User: The target is an alpha/beta fold hydrolase from Bacillaceae, possibly just one domain of it.

Target sequence: MPKLDVEGCSLYYIVKGEGTPIIFIHPPTLTCENFEYQIEELSRNFKVIAFDVRGHGNSQSSIQPITYSLIAKDMKSLLDYLEIKKSFVCGYSTGSSVALEFLLTYPENSLGGILIGGMSEVRQGYLKNKISLGVQL

Starting nanobody, numbered sequentially: QVQLVESGGGLVQPGGSLRLSCVDSRSVSALTVQNWYRQAPGKERELVAALILFVFPDYADSVKGRFTISRDNAKNTVYLQMRDLKPEDTAVYYCNLEILFSGEPGPWGQGTQVTVSS

Predicted structure:
């Protein structure tokens, strides 16, 4: 199983497909296994990078308290290891908070963000505005 | 130019089912959100369901558990499977394509009528 050593944790990760990179963040109650279908289907059009968040699934328990900024730093480390300079960032449900943290912390490493959760018109407006601003930085 | 055509509307009794189709005139990028909206008489158009990046469905609270959005990539077609239909689901249903990161509004279909009546 592919793993990457990051600060205080060994992370399980998946890379599937070719083309434009997209890194996916699962919500805290789930793992990459819960999104196997989505990852497979996304890999038809993208280079999909997914990982189990520290303390979840096949990733090691975290020595440090798990915060959005720590997870975003793990994502940066994984993209650097894979030699991916810029990626789309996709977060599902509460994983969207981590995706937003990455977009704000690493704007030069982001192609844009796709934040997915309970649908509302306000959420789509927020996402569109954030993506446009992030891309233009 | 992408054009969208809805079909599958009709008259159905409460508790019944319909499947709406939205055919895209050409292949589209996966960097999209494929939406179903509805508009009842005298009401504002409301988002009902979305399919994000071809693979992530999401739903309005009023239809969760009853409606399912899906896509057949080979046919460039998005479906809205509606089950356990209620009189309050009566509306014109529109499909819409949102193109992510383009800054341009995406196309709308002309709509298909769904009427739920005993």
């Amino acid at each position: 199983m592919p793993k990457l050593d990051v600060e205080g944790c060994s992370l399980y990760y998946i890379v599937k497909g070719e083309g434009t990179p997209i890194i996916f963040i699962h919500p805290p109650t789930l793992t990459c296994e819960n999104f196997e279908y989505q990852i497979e289907e996304l890999s038809r059009n993208f280079k999909v990078i997914a990982f189990d968040v520290r303390g979840h699934g096949n990733s090691q328990s975290s020595i440090q308290p798990i915060t959005y900024s720590l997870i975003a730093k793990d994502m940066k480390s994984l993209l650097d290891y894979l030699e991916i300079k810029k990626s789309f960032v996709c977060g599902y449900s509460t994983g969207s908070s981590v995706a937003l943290e990455f977009l704000l912390t690493y704007p030069e490493n982001s192609l844009g963000g796709i934040l997915i959760g309970g649908m509302s018109e306000v959420r789509q407006g927020y996402l569109k505005n954030k993506i446009s601003l992030g891309v233009q930085l | 130019q992408v054009q969208l055509v809805e079909s599958g509307g009709g008259l159905v009794q409460p508790g019944g089912s319909l499947r709406l189709s939205c055919v895209d005139s050409r292949s589209v990028s996966a960097l999209t959100v494929q939406n179903w909206y509805r508009q009842a008489p005298g009401k504002e158009r409301e988002l009902v369901a979305a399919l994000i990046l071809f693979v992530f469905p999401d739903y309005a609270d009023s239809v969760k558990g009853r409606f399912t959005i899906s896509r057949d990539n080979a046919k460039n077609t998005v479906y809205l499977q509606m089950r356990d239909l209620k009189p309050e689901d009566t509306a014109v249903y529109y499909c819409n394509l949102e193109i992510l990161f383009s800054g341009e509004p995406g196309p709308w279909g002309q709509g298909t009528q769904v009427t739920v009546s005993s």

Reply: Every structure and outcome here comes from computation, and no affinity is measured.

User: What does N35S/D58L/E98H do to the nanobody?

Reply: Predicted binding is about the same. In CDR2, D58 only grazes target G117 and M119, whereas leucine rests against target I116 and L137 in a shifted pose. Binder positions 35 and 98 make no lasting contact before or after. The added hydrophobic contact brings no net gain in this combination, and the starting design remains the running best.

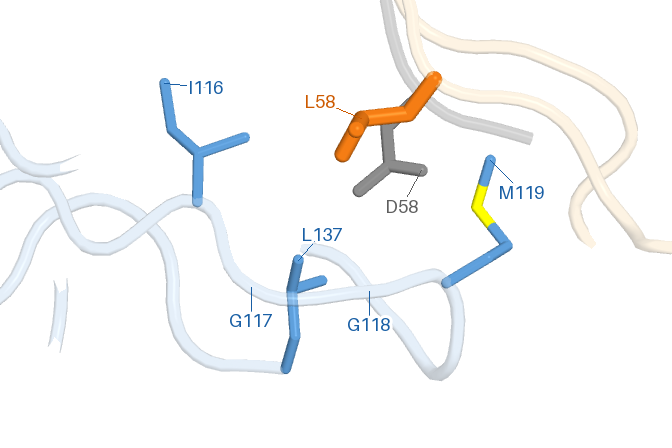
D58L near target I116, M119 and L137, with the old side chain gray, the new one orange and target residues blue. In every panel, a dashed line is a polar contact in that particular model; only those that persist from model to model count as bonds in the text.

User: And D58E alone?

Reply: The modelled interface improves. Glutamate keeps the charge but is one carbon longer, and it settles against target I116 and M119. Binder V33 also gains contact with target I131, and framework L47 with target L127. The extra reach may help this side of the nanobody sit closer. This candidate becomes the running best.

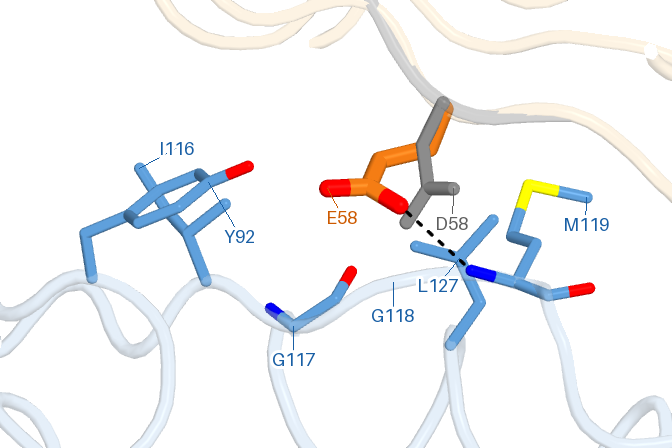
D58E near target I116, M119 and L127, with the old binder laid onto the new pose.

User: What about E58V?

Reply: Computed binding hardly changes. Valine trades target I116 and M119 for L137, the pose shifts, and the new contacts of binder V33 and L47 disappear. Position 58 therefore seems not to require a negative charge. E58 stays.

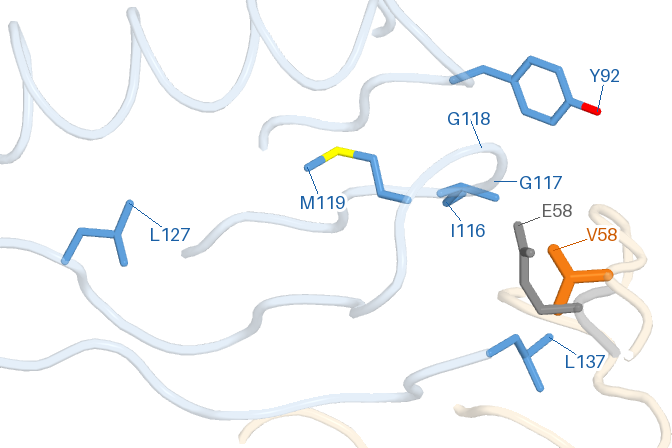
E58V among target I116, M119 and L137.

User: How does A30T/L31V/E58R fare?

Reply: Predicted binding is weaker. In CDR1, A30 lies against target N45 and F46, but threonine only brushes F46. V31 keeps leucine's contacts with target F46 and F88 and adds I114, while R58 merely skims the surface around target I116. As the pose moves, some contacts form elsewhere, but binder F56 loses target L42. No single replacement can be blamed.

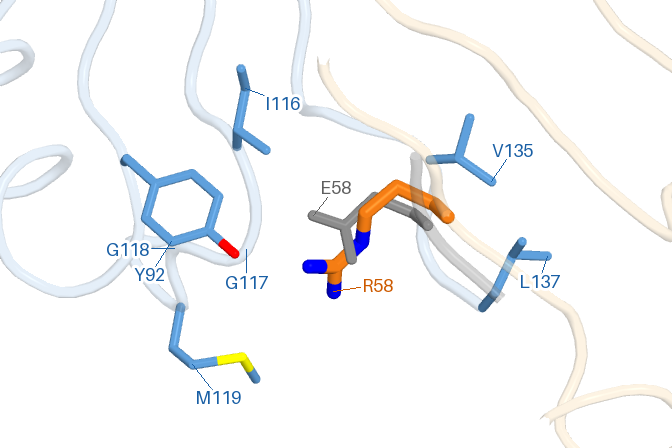
E58R near target I116, G117, V135 and L137.

User: What happens with A30V/L53G/V55D?

Reply: The modelled interface deteriorates sharply, and the nanobody cannot be placed reliably. In the running best, CDR2's L53 touches target L42 and I114, and V55 lies against Q38, E41 and L42 on a target helix. Glycine removes a hydrophobic side chain, and aspartate would put a negative charge near E41. Either could be costly, as could crowding from V30.

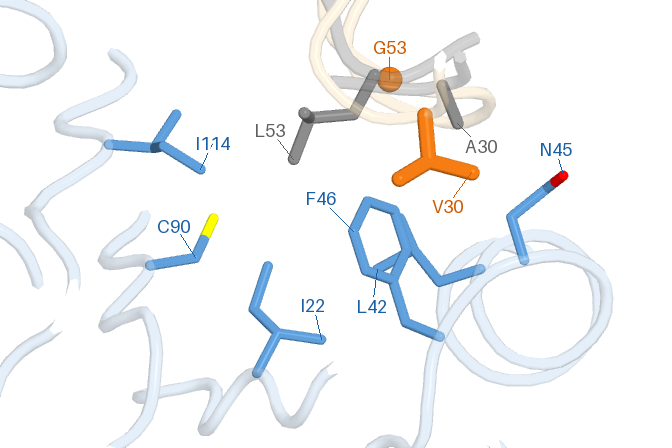
A30V and L53G near target L42, N45, F46 and I114, with the variant laid onto the earlier pose.

User: And L53G/F54R/I99R?

Reply: Computed binding goes down steeply, with no dependable pose. Binder F54 only brushes target N45, and I99 in CDR3 has no steady contact. L53G is shared with the previous candidate, which makes the lost leucine between target L42 and I114 the likeliest cause, though it is not tested alone.

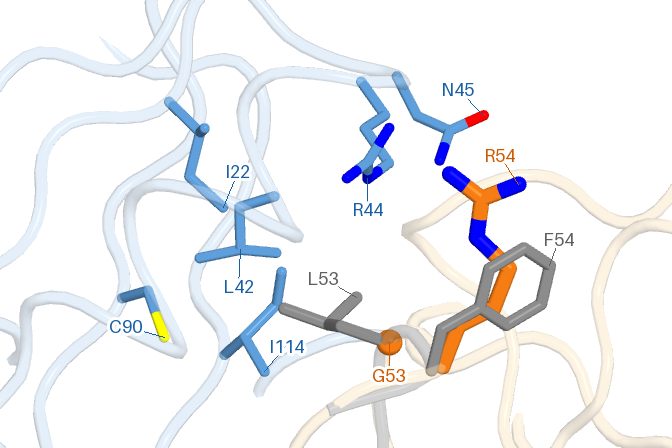
L53G and F54R near target L42, N45 and I114, with the variant laid onto the earlier pose.

User: What does L100I do?

Reply: This replacement is computed to be unfavorable. CDR3's L100 lightly touches target I114 and I131, and isoleucine keeps only the touch on I114. Branching closer to the backbone may alter the side chain's reach or the loop's shape, but such faint contacts explain little.

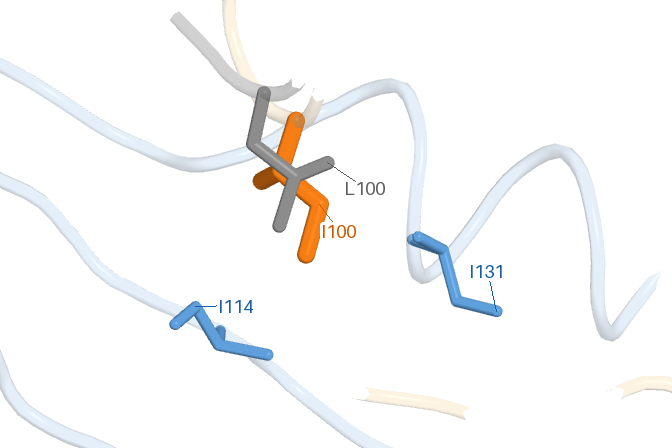
L100I beside target I114 and I131.

User: What comes of I52F/E58I/F101H?

Reply: Predicted binding is weaker. Binder positions 52 and 58 both still meet target I116. The clearest loss is in CDR3, where F101 covers target F88, G112, I114, G134 and V135, while histidine retains only F88 and G112. A smaller, more polar ring probably suits this hydrophobic patch less, though the other replacements and a shifted pose may contribute.

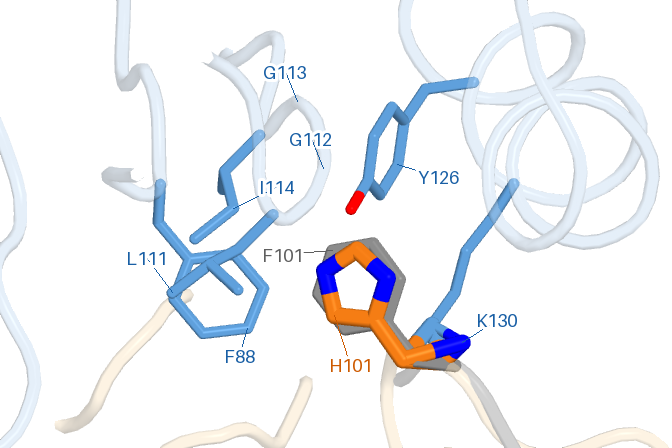
F101H near target F88, G112 and I114, with the old binder laid onto the new pose.

User: How about L31V/V33L/I52V?

Reply: The modelled interface deteriorates badly. V31 still reaches target F46 and F88, adding I114, and V52 still meets I116. However, L33 loses valine's contact with target I131, and the shifted pose separates binder A30 from target N45 and F46. Even conservative hydrophobic swaps can apparently disturb the fit when combined.

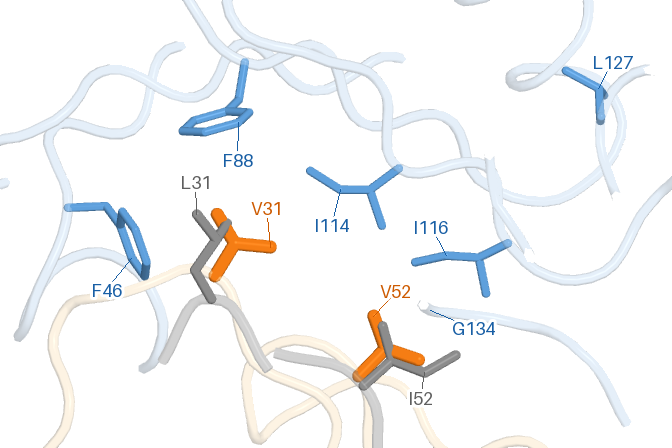
L31V and I52V near target F46, F88, I114 and I116.

User: And F54L/Y59H/L100K?

Reply: Computed binding goes down. L54 loses the light touch on target N45, H59 just reaches L137, and K100 grazes S132 and L133 instead of I114 and I131. The pose shifts, and binder A30 leaves target N45 and F46, although S29 picks up N45. Lysine may be a poor match for the nonpolar surface that leucine faces, but its effect is not isolated.

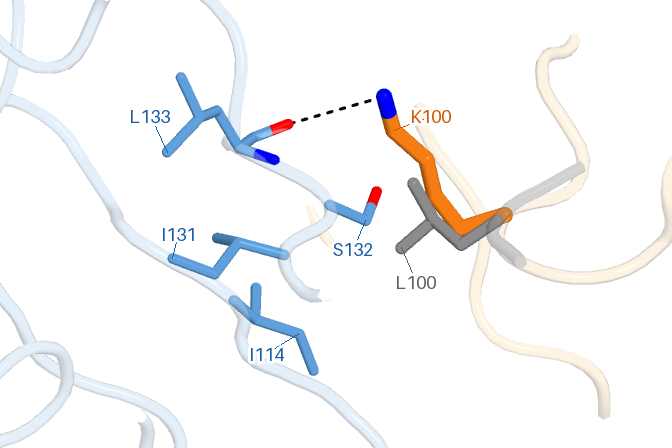
L100K near target I114, I131, S132 and L133.

User: What does V55H do?

Reply: Predicted binding is much weaker. Valine fits against target Q38, E41 and L42, whereas histidine holds only Q38. The pose shifts, binder F56 loses L42, and A30 loses N45 and F46. A new hydrogen bond from binder E58 to the backbone of target G117 does not compensate. The ring seems too bulky or too polar for this spot on the helix.

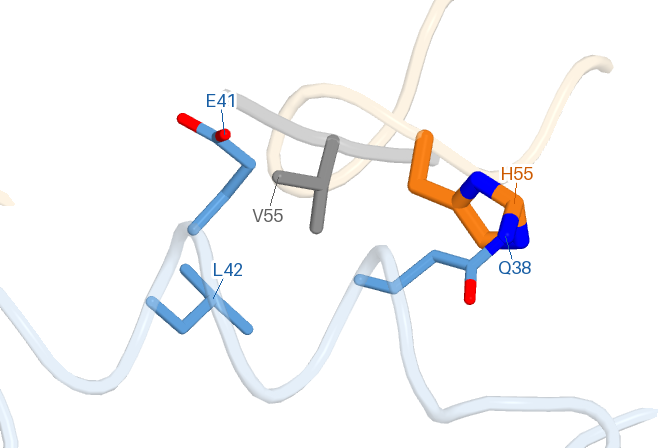
V55H beside target Q38, E41 and L42.

User: What about V28T/A30S/G103D?

Reply: Computed binding stays roughly level. Binder positions 28 and 103 have no steady target contact in either form, and S30 touches target N45 and F46 more lightly than alanine. In the shifted pose, binder E58 hydrogen-bonds to the target G117 backbone, while V33 loses I131 and F56 loses L42. These changes may offset one another, and the running best is unchanged.

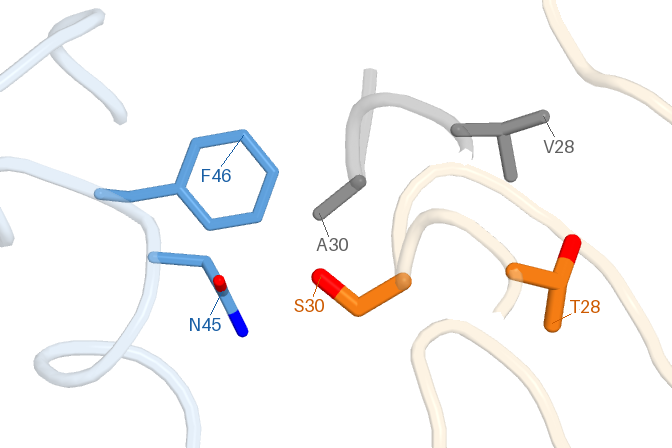
A30S and V28T, with target N45 and F46.

User: How does A30P/I52T/I99R fare?

Reply: Predicted binding is stronger. P30 keeps the contacts with target N45 and F46, and proline may stiffen CDR1. In CDR2, T52 preserves the contact with target I116 and adds a hydrogen bond to S132, as threonine offers both a methyl and a hydroxyl group. R99 makes no steady contact, and the pose shift takes binder V33 off target I131. The hydrogen bond is a plausible contributor, but credit belongs to the set, which is carried forward as the running best.

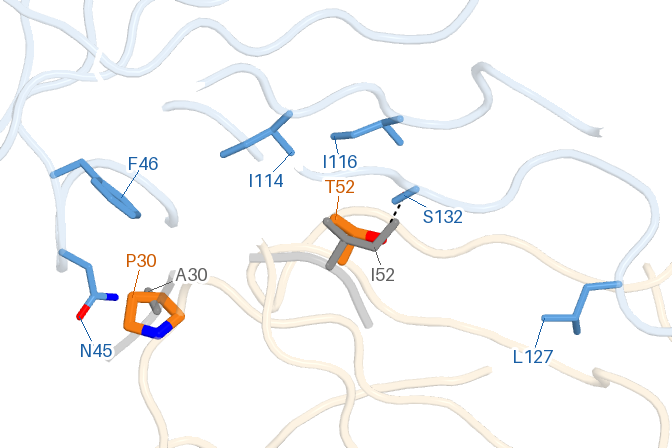
I52T and A30P near target I116, S132, N45 and F46.

User: What happens with F56L?

Reply: The modelled interface deteriorates severely, leaving no reliable pose. CDR2's F56 nestles among target F24, F35, Q38, L42, Y92 and I116, a largely hydrophobic, aromatic-rich site between the helix and the strands. Leucine is also hydrophobic, so the loss suggests that the ring's size and flat shape matter.

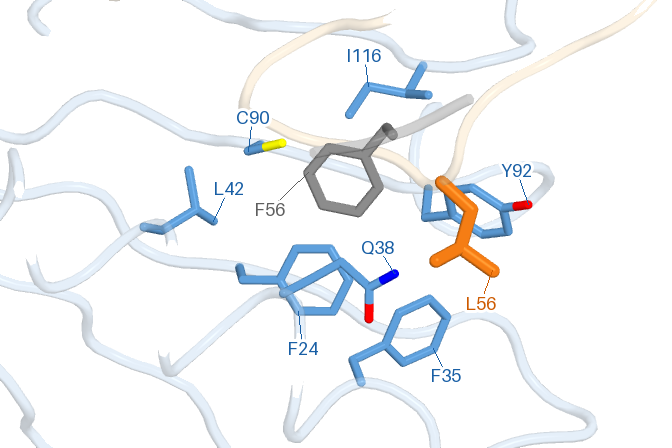
F56L among target F24, F35, Q38, L42, Y92 and I116, with the variant laid onto the earlier pose.

User: And P30S?

Reply: Predicted binding is essentially unchanged. Serine gives up target N45 and only grazes F46, while binder V55 gains contact with target Y37 and a hydrogen bond from its backbone to Q38. Proline thus looks dispensable, though P30 stays in the running best.

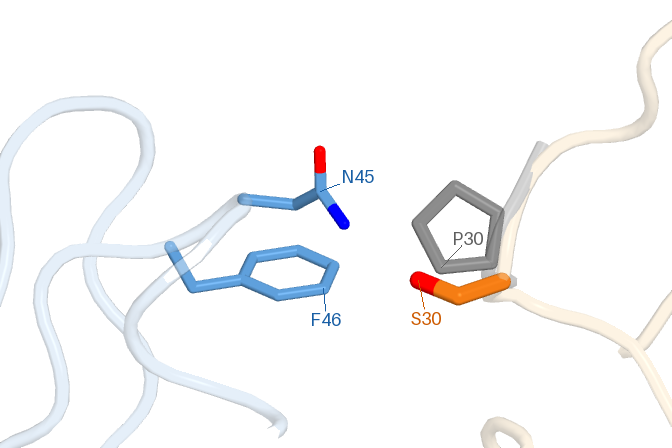
P30S beside target N45 and F46.

User: What does T52A do?

Reply: It is computed to be highly unfavorable, and no trustworthy pose emerges. Alanine lacks the hydroxyl that bonds to target S132 and has less bulk to offer I116. Since isoleucine supports a pose without that bond, the trouble is probably losing the packing and the polar contact together.

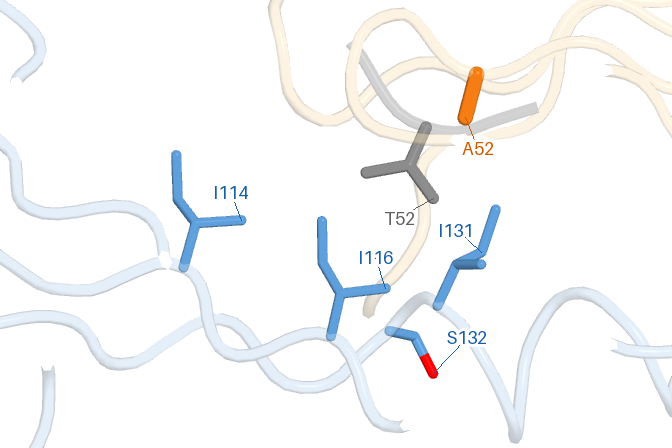
T52A near target I114, I116, I131 and S132.

User: What comes of P30Y/L100Y/F101H?

Reply: Computed binding goes down drastically, with no convincing placement. In the running best, L100 rests on target I114, L133 and G134, and F101 spreads over F88, G112 to I114, and G134 to Q136. Tyrosines could crowd binder positions 30 and 100, and histidine again makes position 101 more polar. Their separate effects are unknown.

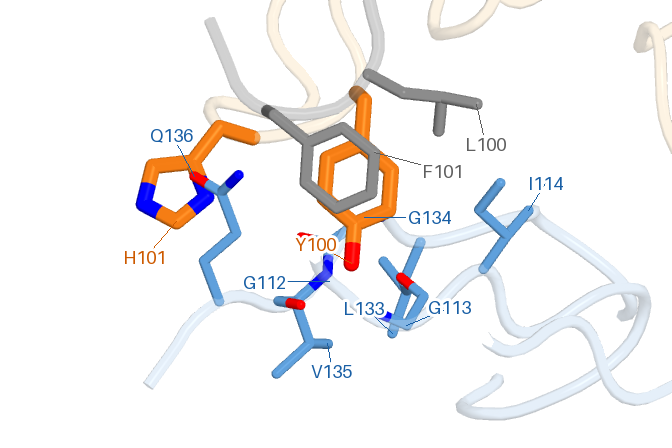
F101H and L100Y near target G112 to I114 and L133 to Q136, with the variant laid onto the earlier pose.

User: Which design is best overall, and what does this target want?

Reply: The best carries A30P/I52T/D58E/I99R. Its predicted binding is stronger than the starting design's, and its interface is modelled with moderate confidence.

Final sequence: QVQLVESGGGLVQPGGSLRLSCVDSRSVSPLTVQNWYRQAPGKERELVAALTLFVFPEYADSVKGRFTISRDNAKNTVYLQMRDLKPEDTAVYYCNLERLFSGEPGPWGQGTQVTVSS

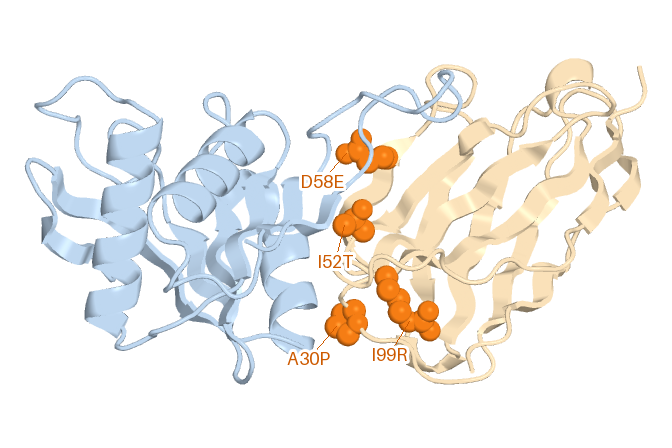
The final complex, with the target pale blue, the binder pale orange and side chains that differ from the start as orange spheres.

The predictions favor a mostly hydrophobic interface centered on CDR2: aromatic F56 in the site around target F24, F35 and Y92, compact V55 against the helix, and L53 bridging target L42 and I114. Binder position 52 appears to need enough bulk to meet target I116, with threonine also bonding to S132. Glutamate is favored over aspartate at binder position 58, although valine does about as well and E58 is not a main contact in the final pose.

On either side, the predictions favor CDR3's L100 and F101 over the surface around target I114 and G134, and CDR1's L31 against target F46 and F88, with a small residue at position 30. The clearest replacements to avoid are F56L, V55H, T52A and, less severely, L100I. L53G, F101H and L31V are also suspect, though they appear only in combinations.